Nanobody variants against an actinomycete carrier domain

A binder at this site has to cover exposed methionine, phenylalanine and leucine side chains while satisfying the serine hydroxyls and charged groups beside them. The target is a carrier domain-containing protein from Actinomycetes, possibly a single domain of it. All structures and binding effects here are computed, and experiments would be needed to confirm them.

Target sequence: MTDTPSERPGADQIAAGVTAFLHERVKVTPDPEQDLFAAGLVSSMFAMELVVHLEREHDIVIAGPDLVLDNFRSVRRMTDLVLRLREEPVASGA

Starting nanobody: AVQLQASGGGFVQPGGSLRLSCAASGFTFSNHEYGWFRQAPGKEREFVSYITPSGDSTYYEDSVKGRFTISRDNSKNTVYLQMNSLRAEDTATYYCAAAAIDYRGGEEKVNPYWGQGTQVTVSS

Structure prediction before any mutation:
Amino acid sequence: MTDTPSERPGADQIAAGVTAFLHERVKVTPDPEQDLFAAGLVSSMFAMELVVHLEREHDIVIAGPDLVLDNFRSVRRMTDLVLRLREEPVASGA
Amino acid sequence: AVQLQASGGGFVQPGGSLRLSCAASGFTFSNHEYGWFRQAPGKEREFVSYITPSGDSTYYEDSVKGRFTISRDNSKNTVYLQMNSLRAEDTATYYCAAAAIDYRGGEEKVNPYWGQGTQVTVSS
């Protein structure tokens, strides 16, 4: 019964955008489930760079409860984060 | 508690240079990554540069590569951003940030600290 098309990017499009960002910044194209922290590609400050990028790209707010390393551990994790946060009501900007 | 004090902003002509400083206090400076972000009026905050705890690796937004240089002096607990060949589009409030991974409530948290901004205005 979910036949209404979304005007917003879907999971594949979000994942492609995150992958393109990683390719531009660190010259890798990881698999969606690849652990970016174990690969040495995600650090605390790079996670903050990702936060700024995702908030800007998708008009979401990534606040304290969502600032957990697991949310940025892979392309898939970041895609899931974006999908969840864009469905939540945004009371105000950060 | 960590405190970050950014300074060094001002007015400069296009093509000019400025050096921003970010002094940190509160605990061990050498265990944190440090970075600079900026926010132009009416725009969202964007990444500029960061430096690893050892200083061995630096990273830059493409638009500032070759013009900006981040560095750190662990003996002074200070991070610097040398900005050369400044352009009008570099006009923004510049924020220094520190971050580390903290364990809290059974989870690894990204724990950021933000400094006060310092205004950079590039205008003829």

Numbering is sequential along each chain. Each round alters the working design, the best nanobody so far. Residues belong to the nanobody unless assigned to the target.

Round 1. The replacements are I to T at position 101 and V to M at position 110, both in CDR3. I101 rests on target S44, while V110 contacts target A47, M48 and L67 and shares a backbone hydrogen bond with the last. Predicted binding is reduced. No reliable arrangement emerges, but lost nonpolar surface at 101 or extra length at 110 may be responsible.

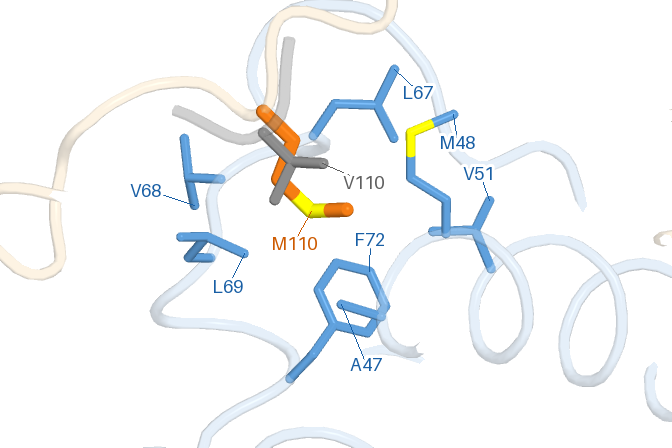
V to M at position 110 near target A47, M48 and L67, with the old side chain gray, the new one orange and target residues blue. Throughout, dashed lines are the polar contacts of just the one model drawn; a bond that most other predictions lack is treated as absent in the text.

Round 2. CDR1 takes E to L at position 33, and CDR3 takes A to I at 98 and A to S at 100. E33 hydrogen-bonds to target S43 and S44 and the backbone of target S44 and M45; the alanines graze target M45 and S44, respectively. The set is predicted to destabilize the complex greatly. The new contacts are uncertain, but leucine cannot accept glutamate's hydrogen bonds, a likely cost.

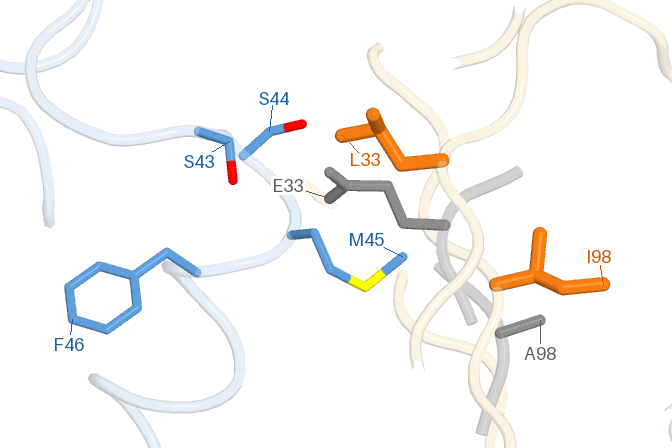
E to L at position 33 and A to I at 98, beside target S43 through F46.

Round 3. This variant has G to L at position 35 in CDR1, with A to Y at 100 and E to L at 107 in CDR3. The old residues lightly touch target M45, S44 and V68, respectively. It is predicted to bind far more weakly. Its placement is unresolved, though bulk at two formerly small positions could crowd the interface.

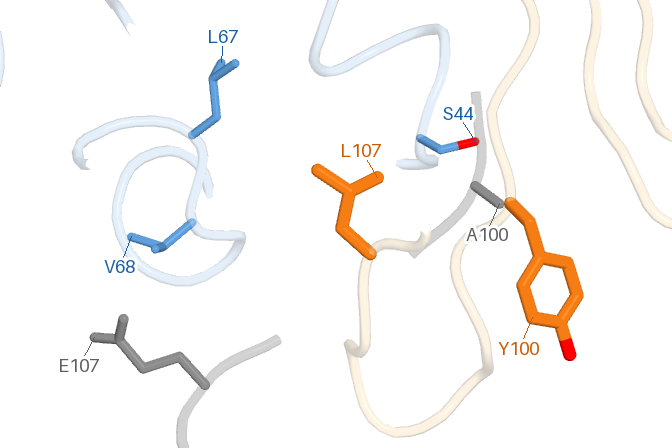
E to L at position 107 and A to Y at 100, overlaid on the working design's pose near target S44, L67 and V68.

Round 4. G to M at position 35 accompanies Y to N at 50 and Y to W at 59 in CDR2. G35 grazes target M45, Y50 lies against target M45 and F46, and Y59 has no lasting contact. Predicted binding is sharply reduced. With no dependable structure, crowding at 35 and loss of the ring at 50 are both plausible causes.

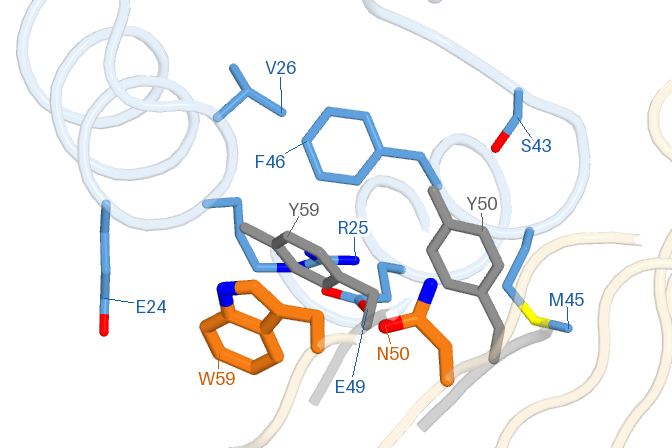
Y to N at position 50 and Y to W at 59, with target R25, M45 and F46.

Round 5. The replacements are E to M at position 33, Y to V at 34 and A to S at 100. E33 bonds to the target's serine pair, while Y34 in CDR1 and A100 skim target M45 and S44. Together they are predicted to diminish binding greatly. The geometry is unclear, but methionine probably substitutes poorly for a hydrogen-bonded carboxylate.

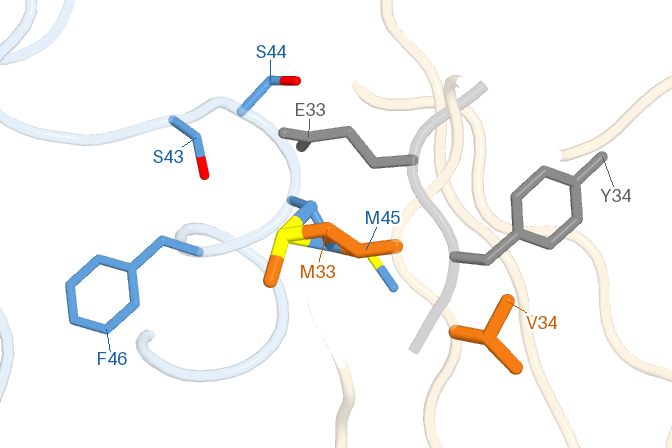
E to M at position 33 and Y to V at 34, beside target S43 through F46.

Round 6. CDR3 takes A to S at position 99 and V to I at 110. A99 contacts target S44 and M45, and V110 contacts target A47, M48 and L67. Predicted binding is essentially unchanged, and the starting design stays. Both positions keep their backbone hydrogen bonds, and S99 adds a bond to target S44. I110 trades target A47 and M48 for target V68, L69 and F72, while framework F47 leaves target R25. Gains and losses may cancel.

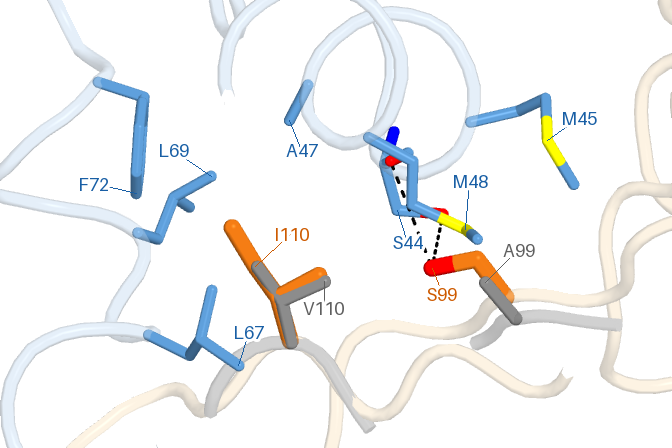
V to I at position 110 and A to S at 99, with target S44, M48, L67 and F72.

Round 7. CDR1 takes H to Y at position 32 and Y to M at 34. H32 has no persistent contact, and Y34 only brushes target M45. Predicted binding is improved, and this becomes the working design. Neither new residue adds contact, but Y50 gains a hydrogen bond to target S43, suggesting an indirect adjustment of the binding face.

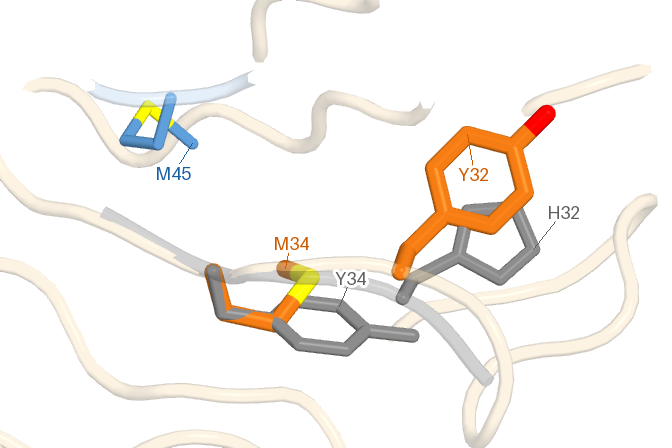
Y to M at position 34 and H to Y at 32, with target M45.

Round 8. The variant combines E to A at position 33, Y to Q at 50 and K to G at 109 in CDR3. E33 and Y50 both hydrogen-bond to target S43 and touch target M45; K109 rests on target V68. It is predicted to bind much more weakly. Contacts cannot be assigned, but removing both carboxylate and ring likely strips the target serines of partners and uncovers nonpolar surface.

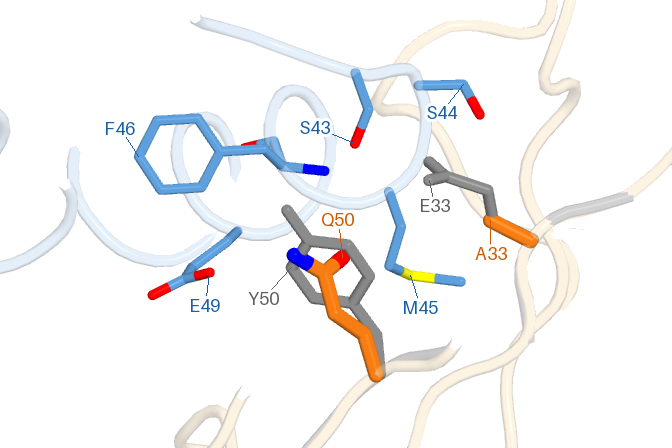
Y to Q at position 50 and E to A at 33, overlaid on the working design's pose beside target S43 through F46.

Round 9. Here E to S at position 33 joins G to H at 35 and Y to W at 50. E33 and Y50 share target S43 as a partner, and G35 skims target M45. The combination is predicted to destabilize the complex severely. No clear binding mode results; serine may be too short, or the new rings too large.

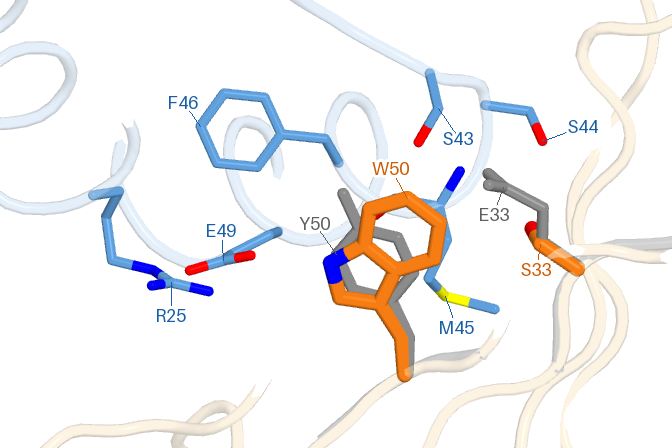
Y to W at position 50 and E to S at 33, overlaid on the working design's pose near target S43 through F46.

Round 10. The replacements are P to T at position 53 in CDR2 and K to V at 109. P53 makes no regular contact, while K109 leans on target V68. The pair is predicted to boost binding and is carried forward. T53 stays off the target and V109 only brushes target L67, V68 and L69, so the contacts do not explain the gain.

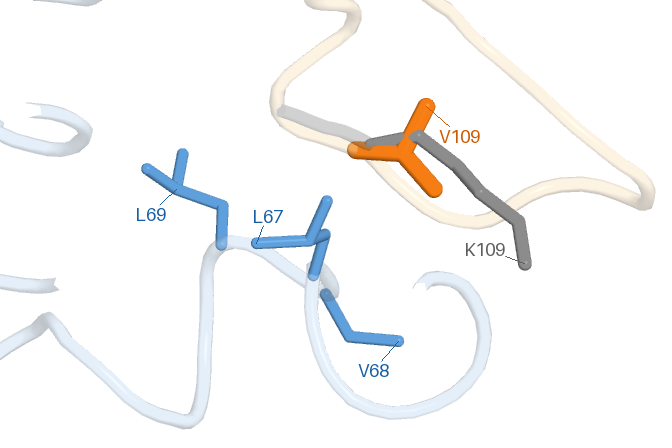
K to V at position 109, beside target L67, V68 and L69.

Round 11. Y to K at position 50 is paired with V to K at 110. Y50 covers target M45 and F46, and V110 now meets target A47, M48 and L69. Predicted binding is greatly reduced. The structure is uncertain, but burying charges against these nonpolar patches is probably costly.

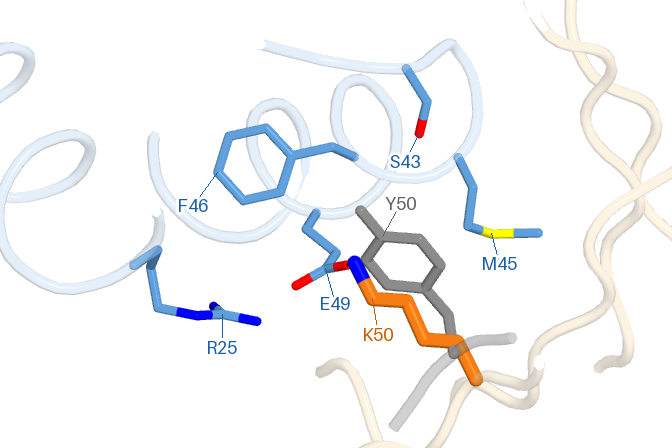
Y to K at position 50, with target S43, M45, F46 and E49.

Round 12. CDR2 takes T to V at position 53 and T to A at 58, and CDR3 takes D to V at 102. None of the old residues touches the target consistently. The set is predicted to stabilize the complex and enters the working design. The new residues also lack steady contacts, although V109 now settles against target V68. An effect on loop shape is possible.

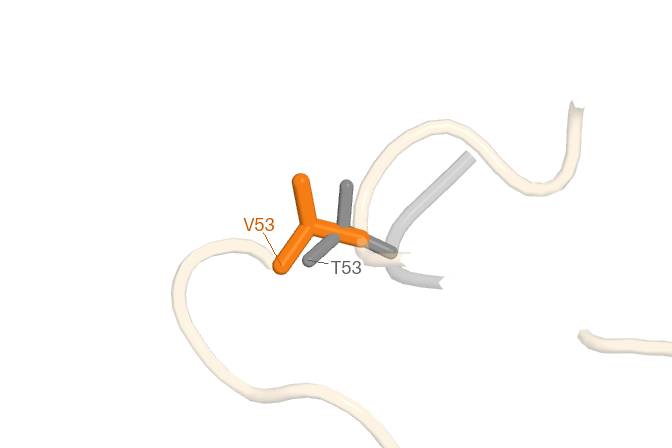
T to V at position 53, with no target residue near enough to draw.

Round 13. The replacements are E to L at position 33, Y to L at 50 and A to L at 99. All three old residues touch target M45 and hydrogen-bond to one or both target serines, A99 through its backbone. The variant is predicted to bind far more weakly. It has no well-defined placement, and added hydrophobicity presumably cannot repay the missing polar bonds.

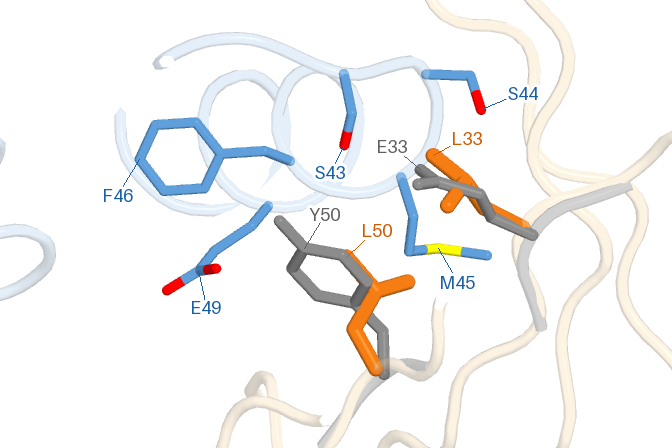
E to L at position 33 and Y to L at 50, overlaid on the working design's pose beside target S43 through F46.

Round 14. Y to S at position 50 comes with I to M at 101. Y50 engages target S43, M45 and F46, and I101 touches target S44 and L69. The pair is predicted to diminish binding. S50 merely grazes target R25 and M45, and E108 loses its salt bridge to target R73. M101 adds contact with target F37 and Y59 reaches target R25, apparently too little to compensate.

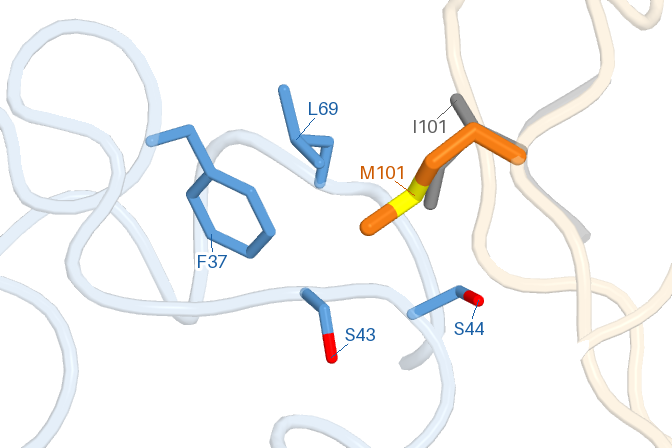
I to M at position 101, with target F37, S43, S44 and L69.

Round 15. CDR3 takes V to L at position 109 and V to N at 110. V109 lies on target V68, and V110 on target A47 and M48. Predicted binding is sharply reduced. New contacts are unresolved, but a polar amide at 110 may suit this nonpolar patch poorly.

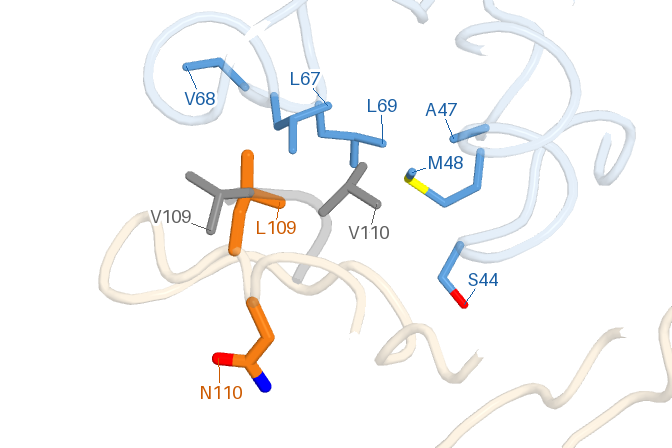
V to N at position 110 and V to L at 109, overlaid on the working design's pose near target A47, M48 and V68.

Round 16. The CDR3 replacements are A to Y at position 97 and V to W at 110. A97 touches target M45, and V110 sits against target A47 and M48. They are predicted to destabilize the complex greatly. No trustworthy geometry emerges, and either aromatic side chain could exceed the available space.

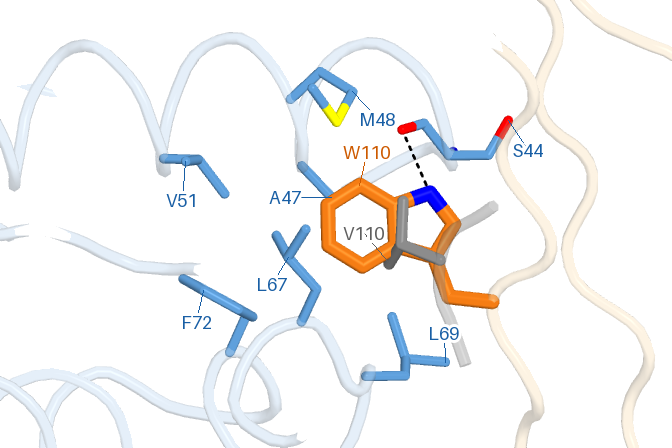
V to W at position 110, with target A47, M48, L67 and F72.

Round 17. A to F at position 97 accompanies A to L at 99. Both alanines contact target M45, and A99 also meets target S44. This variant is predicted to bind much more weakly. Its contacts are unknown, though larger side chains plausibly leave target M45 too little room.

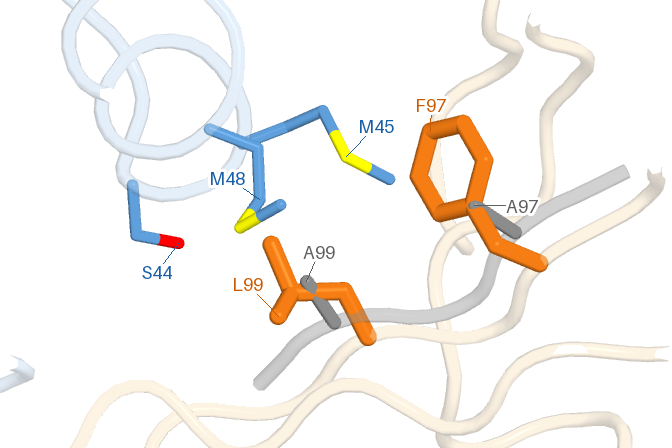
A to L at position 99 and A to F at 97, with target S44, M45 and M48.

The best design overall is that of round 12, predicted to bind far more tightly than the start. It carries Y32, M34, V53, A58, V102 and V109.

Final sequence: AVQLQASGGGFVQPGGSLRLSCAASGFTFSNYEMGWFRQAPGKEREFVSYITVSGDSAYYEDSVKGRFTISRDNSKNTVYLQMNSLRAEDTATYYCAAAAIVYRGGEEVVNPYWGQGTQVTVSS

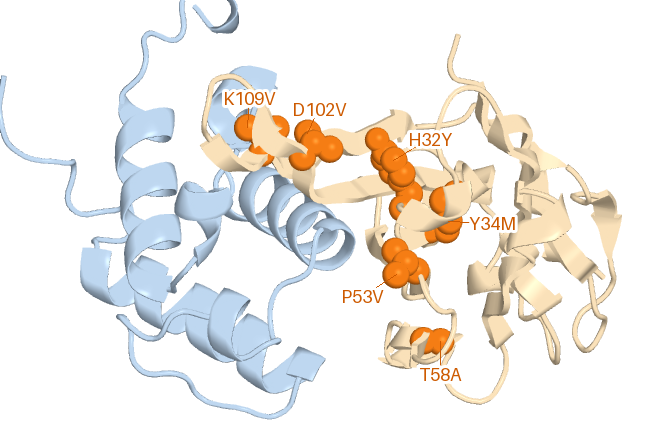
The final complex, with the target pale blue, the nanobody pale orange and side chains that differ from the start as orange spheres.

The predictions favor glutamate at 33 to hydrogen-bond around target S43 and S44, and tyrosine at 50 to reach target S43 while covering target M45 and F46. They favor small residues at 35, 97 and 99 around target M45, and a compact, branched hydrophobe, valine or isoleucine, at 110. The modelled interface also uses backbone bonds from E108 and V110 to target L69 and L67, salt bridges from E44 and E108 to target R56 and R73, and nonpolar contacts from F37, I101, P112 and W114.

Predicted gains come from combinations at the edge of this interface or outside it. The predictions disfavor removing the carboxylate at 33 or the tyrosine at 50, adding bulk around target M45, and placing charged, polar or oversized side chains at 110. Because every round combines replacements, these preferences for individual positions remain inferences.